# A nanobody against ferredoxin III

The surface of ferredoxin III that this nanobody covers combines strands near the start of the chain, a short helical stretch, neighboring loops and the C-terminal tail. The target comes from Pseudomonadota.

Target sequence: MADFTITLPSGRAWTPKFAESINEEKCIGCGRCFKVCGRDVLQLVGLNDEGERIAVGDDEDDDEYEKKVMTIANPENCVGCEACMKICPKKCYTHSAAQAA

Starting nanobody: DVQLVESGGGLVQPGGSLRLSCAASESFSFDYNHAWYRQGPGEQRELVAVILHLDLTGYADSVKGRFTISRDNAKNMVYLLMSNLRPEDTAVYYCNRFRYGPWGQGTQVTVSS

Computed backbone of the complex, before any changes:
């Protein structure tokens, strides 16, 4: 079973690897992946001490959470470029290829 | 979310051509990833073609050189042009946002002499 590949205009084969999960235990909430991903795939959320996800505002008045973590909010927008994995300082990402027939 | 409806299937002879259409319910504000899948009798659904950001395309080995995926964002349409059809291409064909979104009814393609 082979991974699904794309032939680039240069003629080279490329296997897109799509973001599947983020290890919340390793994530430090730094936002580097969010800044590099321009396709609205990721969203920063807070986690409270029960592990519930809560909204994170840009304002200073929301500190109900134990930590901030990055989540995959809109995985359907991912194009498989792996930029988020490459910039992550804590190696939180798991990526996978789509399978060809 | 976005509703996708497949059409354009039918009965064709081996070697024939068909163009399948996939209509989206919303105009694209982003270059969405789209894919065509197919499911033959008694088989699992399999990925056939993908169109990604900047119209990068990819195909399953079984259809390379015969099938072409494209899109027209002005019309909210994604297409699959199938050429040199073979009996083993017989399947229900589905489109969706690649890897995600609900499955529609599909459109039946039957390749038989």
């Amino acid at each position: 079973m082979a991974d699904f590949t794309i032939t680039l205009p240069s003629g080279r084969a490329w296997t897109p690897k799509f973001a599947e999960s983020i290890n919340e235990e390793k994530c430090i909430g730094c936002g580097r992946c969010f800044k590099v991903c321009g396709r609205d795939v990721l969203q920063l959320v807070g986690l409270n001490d029960e592990g519930e996800r809560i909204a994170v505002g840009d304002d200073e008045d929301d500190d109900e959470y134990e930590k901030k973590v990055m989540t995959i909010a809109n995985p359907e927008n991912c194009v498989g470029c792996e930029a988020c994995m490459k910039i992550c300082p804590k190696k939180c990402y798991t990526h996978s290829a789509a399978q060809a027939a | 979310d976005v509703q996708l409806v497949e059409s354009g299937g039918g009965l064709v002879q081996p070697g024939g051509s068909l163009r399948l259409s996939c209509a989206a319910s919303e105009s694209f504000s982003f270059d969405y990833n789209h894919a065509w899948y197919r499911q033959g009798p008694g088989e699992q659904r399999e990925l056939v073609a993908v169109i990604l950001h900047l119209d990068l395309t990819g195909y399953a080995d079984s259809v390379k050189g015969r099938f072409t995926i494209s899109r027209d964002n002005a019309k909210n349409m994604v297409y699959l042009l199938m050429s040199n059809l073979r009996p083993e291409d017989t399947a229900v064909y589905y489109c969706n946002r690649f890897r995600y979104g609900p499955w529609g009814q599909g459109t039946q393609v039957t390749v038989s002499s």

Every structure and outcome here is a computed prediction, untested by experiment. Numbering is sequential along each chain, without an antibody numbering scheme. Each mutant is made from the current lead, initially the starting nanobody, and compared with it.

## CDR3, CDR2 and the target's strands and helix

We begin with F98->G and Y100->F in CDR3. Binder F98 rests against target F18 and A98, and binder Y100 against target P75 and E76. For this mutant, predicted binding deteriorates, and no reliable bound arrangement emerges. Glycine removes a whole ring and loosens the backbone, a likelier cause than the lost tyrosine hydroxyl, though the pair cannot be separated.

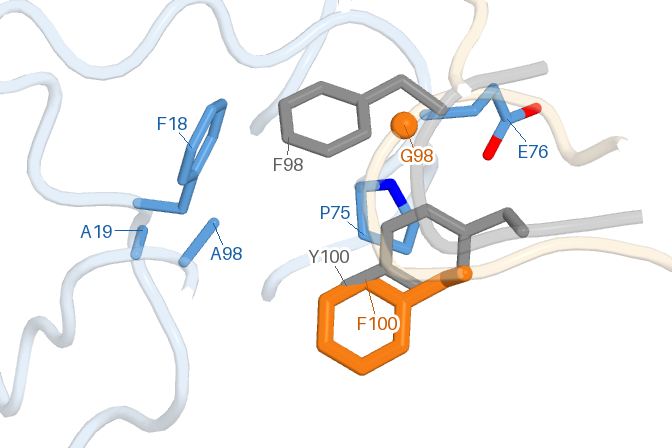
Y100->F and F98->G near target F18, P75, E76 and A98, with old side chains gray, new ones orange and target residues blue. In every panel, a dashed line is a polar contact in that particular model; the description keeps to bonds found in a majority of the models.

Next come L52->P in CDR2 and R99->G in CDR3. Binder L52 lies against target I6 and W14, while binder R99 leans on target F18 and forms a salt bridge with E20. When both substitutions are introduced, modelled binding is greatly weakened, and the complex cannot be placed with confidence. Proline may distort CDR2, and glycine gives up both charge and packing surface.

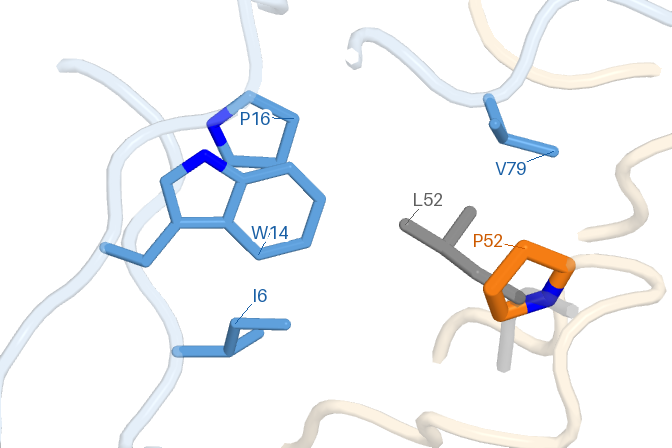
L52->P beside target I6, W14, P16 and V79.

R97->K alters the CDR3 arginine that forms a salt bridge with target E76. Predicted binding is essentially unaffected, and the lead stays. Lysine still touches E76, but the salt bridge goes, as does a backbone hydrogen bond between binder D31 and target R39. Keeping a positive charge nearby may suffice.

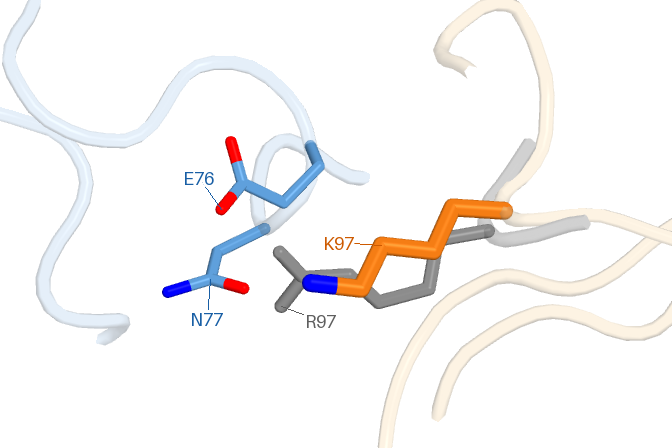
R97->K beside target E76 and N77.

F98->R puts a charged side chain in place of the ring against target F18 and A98. In computed binding, the advantage goes to the current lead, and the mutant's placement is uncertain. A flexible cation is probably a poor match for this nonpolar patch.

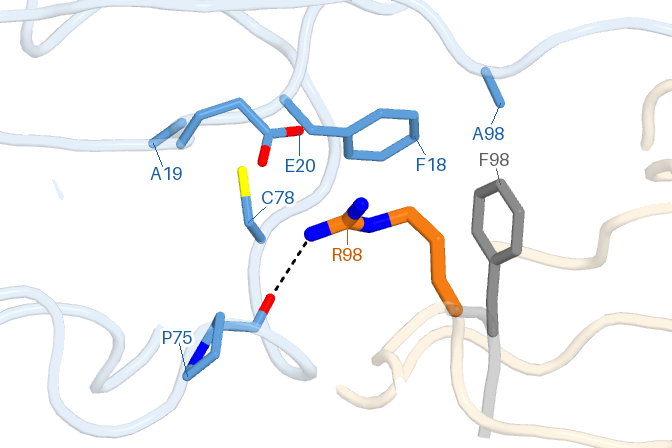
F98->R among target F18, E20, P75 and A98.

Y100->I replaces the ring touching target P75 and E76 with a branched aliphatic group. The mutant's predicted affinity is about the same, so it is not kept. Isoleucine holds on to E76 but not P75, while binder N33 and R99 gain hydrogen bonds to the backbone of target E76 and A19, respectively. An aromatic ring seems dispensable here.

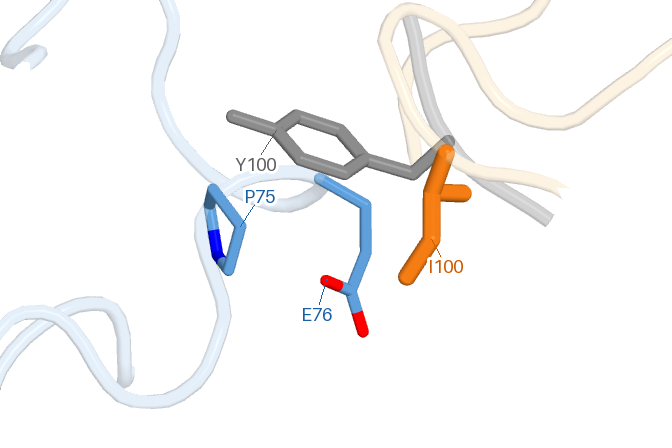
Y100->I beside target P75 and E76.

## CDR1, CDR2 and the surface around target R39

H34->L changes a CDR1 residue with no consistent target contact. The predicted effect on binding is positive, and this mutant becomes the current lead. Leucine makes no consistent contact either. However, binder N33 and R99 gain hydrogen bonds to the backbone of target E76 and P75, respectively, while binder Y100 leaves P75. The benefit is presumably indirect, perhaps through internal packing that settles the loops.

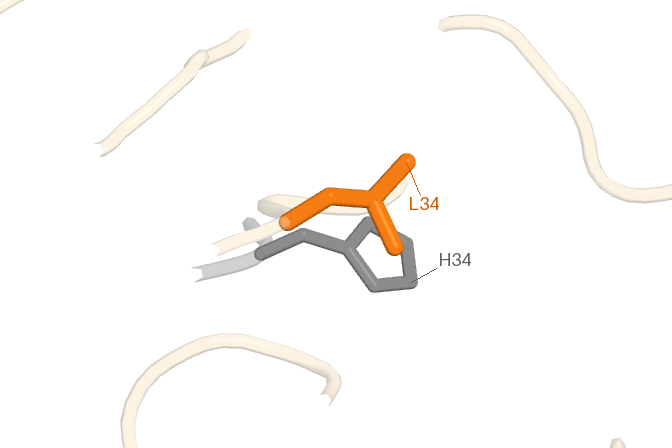
H34->L, with no target residue close enough to be drawn.

H53->A and T57->A both shorten CDR2 side chains. In the current lead, H53 presses against target R39, and T57 shares a backbone-to-backbone hydrogen bond with target T7. Binding probably improves, according to the prediction, and both substitutions are carried forward. A53 only grazes target R39 and V79, A57 only grazes target I6 and T7, and binder R99 loses its bond to target P75. The contacts do not explain the gain, though relief of crowding is conceivable.

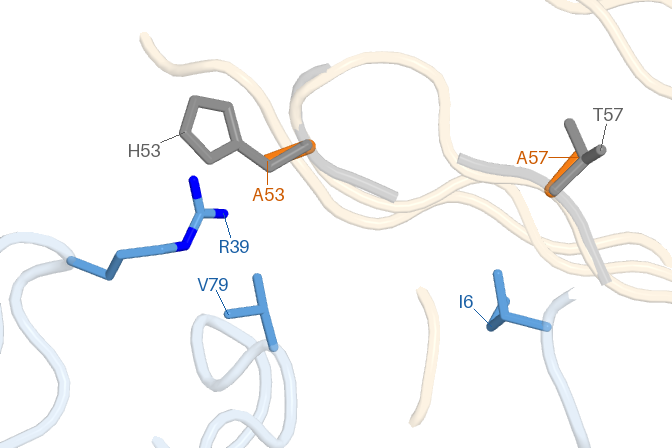
H53->A and T57->A near target I6, R39 and V79.

F30->Y and Y32->T act on CDR1, where F30 lies against target R39 and N77 and Y32 only brushes them. With these substitutions, modelled binding is weakened. Y30 has no lasting contact, T32 remains marginal, and binder Y100 leaves target E76. New interactions do appear, including a salt bridge from binder D31 to target R39, but they apparently fail to make up for the lost packing.

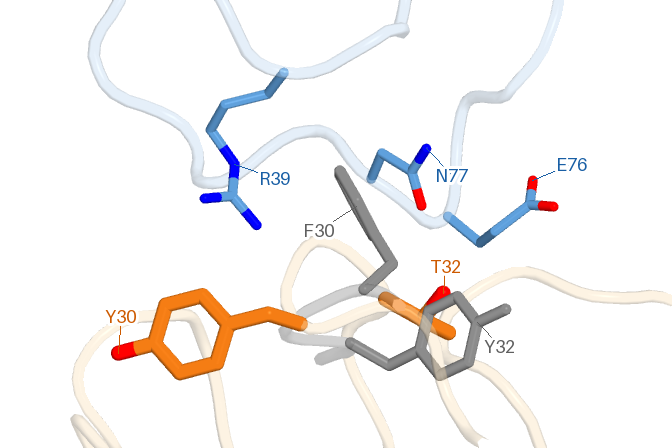
Y32->T and F30->Y near target R39, E76 and N77.

F30->S and A57->I shrink the ring at target R39 and N77 and enlarge the alanine skimming target I6 and T7. Predicted binding is about unchanged, and the lead stays. Serine falls out of contact and binder R97 loses its salt bridge to target E76, while I57 restores the backbone bond with target T7. Gains and losses may cancel.

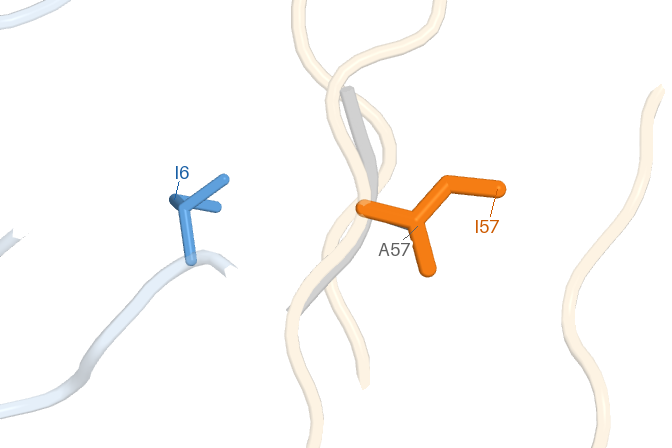
A57->I beside target I6.

L54->Y is paired with A57->I in CDR2. L54 has no regular target contact, and A57 is only lightly touching target I6 and T7. In computed binding, the advantage goes to the mutant, which becomes the current lead. Y54 settles against target R39, I57 makes the backbone bond with target T7, and binder F30 extends to target D40. An aromatic face suits arginine's flat, charged end, and β-branched isoleucine favors a strand-like backbone. Either or both may contribute.

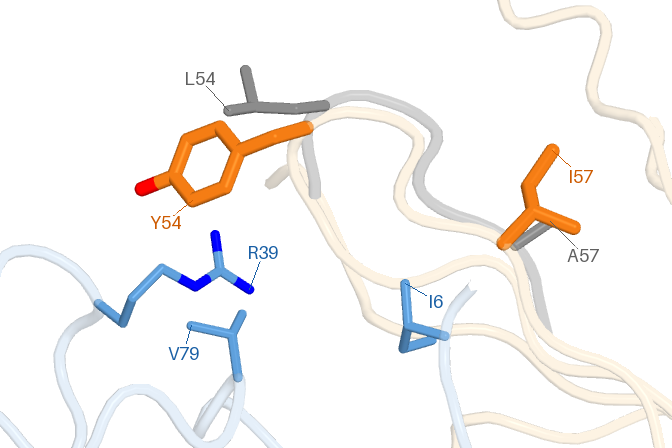
A57->I and L54->Y near target I6, R39 and V79.

F30->S and A53->Y remove the ring touching target R39, D40 and N77 and add one where alanine just reaches R39 and V79. The mutant's predicted affinity is far lower. S30 is out of contact, and Y53 meets target R39 while binder Y54 loses it. Since F30->S appeared earlier in a neutral pair, crowding by Y53 is a reasonable suspect, although the background has changed.

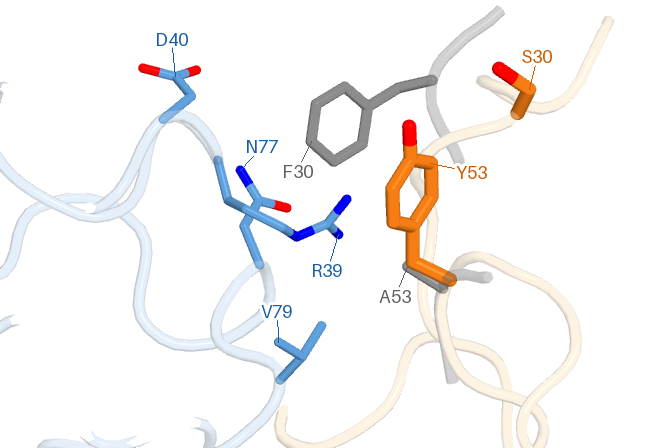
F30->S and A53->Y around target R39, D40, N77 and V79.

## The target's F18 patch and the flanking loops

F98->H exchanges the ring against target F18 and A98 for a smaller, polar one. The computed effect on binding is strongly negative. Histidine leaves that patch and only skims target E76, and binder F30 loses target R39, D40 and N77. This single substitution shifts distant contacts, suggesting that F98 helps seat the whole nanobody.

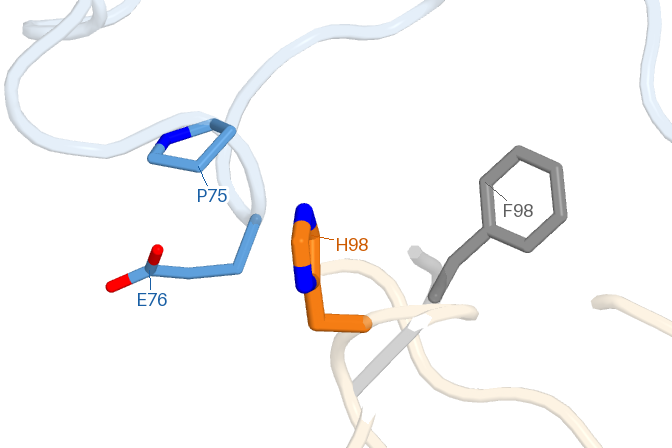
F98->H near target P75 and E76, with the old binder laid onto the new pose.

I57->P now accompanies F98->H, changing both the residue bonded to the backbone of target T7 and the ring at target F18 and A98. Predicted binding deteriorates sharply. Proline, lacking an amide hydrogen, loses the T7 bond, and binder F30 again loses its contacts. This time H98 stays against F18 and A98 and even hydrogen-bonds to the A98 backbone. Occupying the patch is apparently not enough to replace phenylalanine.

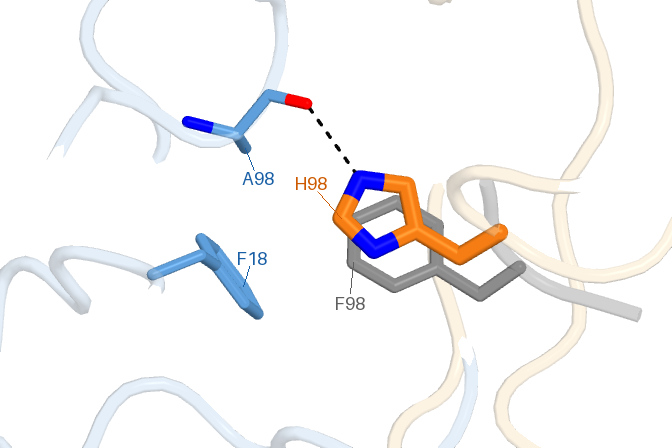
F98->H beside target F18 and A98.

Y59->V and F98->V remove a CDR2 ring that grazes target F4 and T5 and the CDR3 ring at target F18 and A98. Modelled binding is greatly weakened. V59 remains peripheral, V98 reaches F18 but not A98, and binder I57 loses its bond with target T7. Valine may be too short to span the patch, though Y59->V could share the blame.

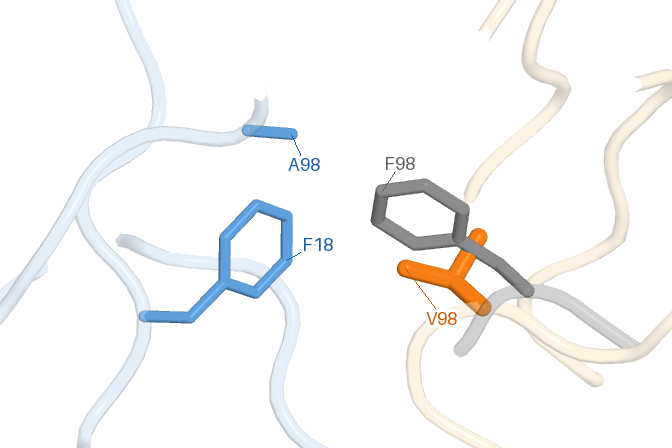
F98->V beside target F18 and A98.

F30->K and R99->S replace the ring at target R39, D40 and N77 and the arginine at target F18 and E20. Predicted binding suffers. Neither new side chain keeps a stable contact, although binder Y100 regains target P75. Serine is probably too short to reach E20, and lysine may be repelled by R39.

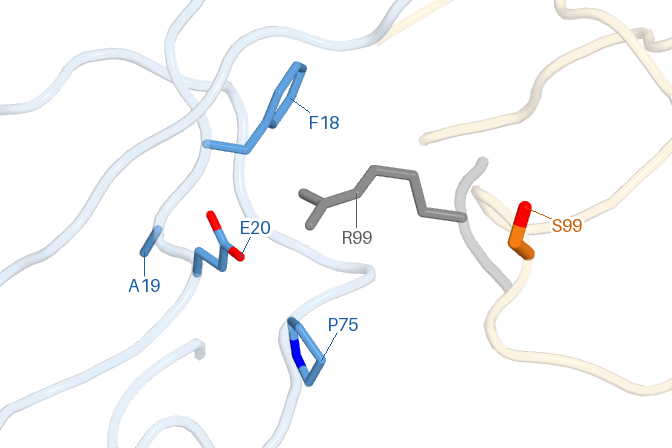
R99->S near target F18, A19, E20 and P75.

F30->K with D31->N changes that same ring and its CDR1 neighbor, whose backbone hydrogen-bonds to target R39. In computed binding, the current lead has a large advantage. N31 keeps the backbone bond, but K30 makes no lasting contact. Together the substitutions remove a ring and make the loop more positive beside a target arginine, which plausibly explains the loss.

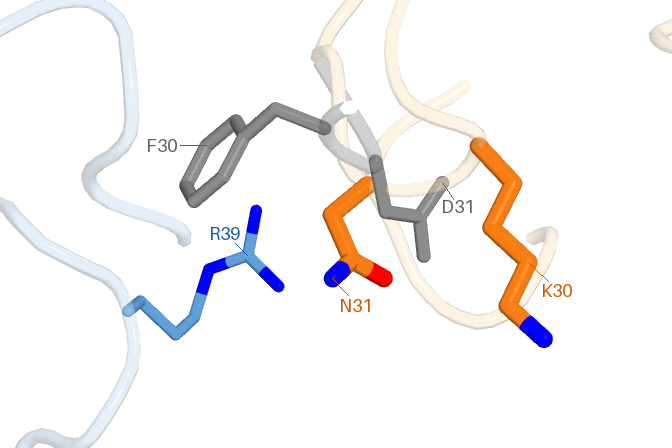
F30->K and D31->N near target R39, with the old binder laid onto the new pose.

## What this target wants from a binder

The best design carries H34->L, H53->A, L54->Y and T57->I, the last by way of alanine. Its interface is modelled with confidence, and it is predicted to bind far better than the starting nanobody.

Final nanobody: DVQLVESGGGLVQPGGSLRLSCAASESFSFDYNLAWYRQGPGEQRELVAVILAYDLIGYADSVKGRFTISRDNAKNMVYLLMSNLRPEDTAVYYCNRFRYGPWGQGTQVTVSS

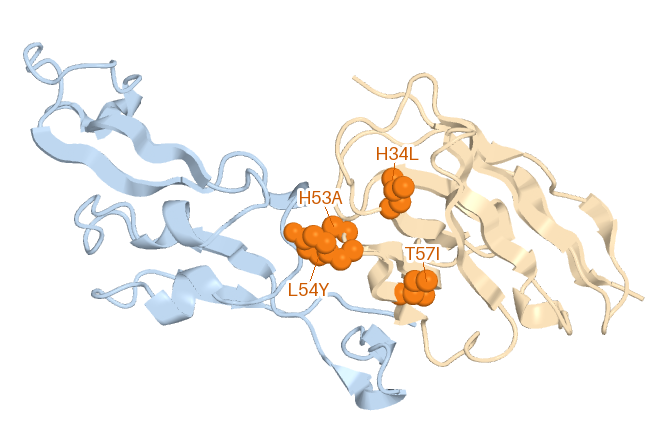
The whole final complex, with the target pale blue, the binder pale orange and side chains that differ from the start as orange spheres.

The predictions most clearly favor binder F98 against target F18 and A98, since every mutant that replaces it fares worse. They also favor R99, bridging target F18 and E20, though it is only ever changed in pairs. Near target E76, binder position 97 accepts arginine or lysine, and position 100 tyrosine or isoleucine.

Around target R39, the favored arrangement has binder F30 and Y54, a small residue at 53 and aspartate at 31, with L34 helping indirectly. Along the target's N-terminal segment, binder I57 bonds to the T7 backbone, while nonpolar L52 and L56 cover target I6, and L47 and V50 cover target F4.

The predictions argue against smaller or polar replacements for binder F98. Less firmly, because the evidence comes from paired substitutions, they discourage proline at 52 or 57, short side chains at 99, bulk at 53 and added positive charge beside target R39.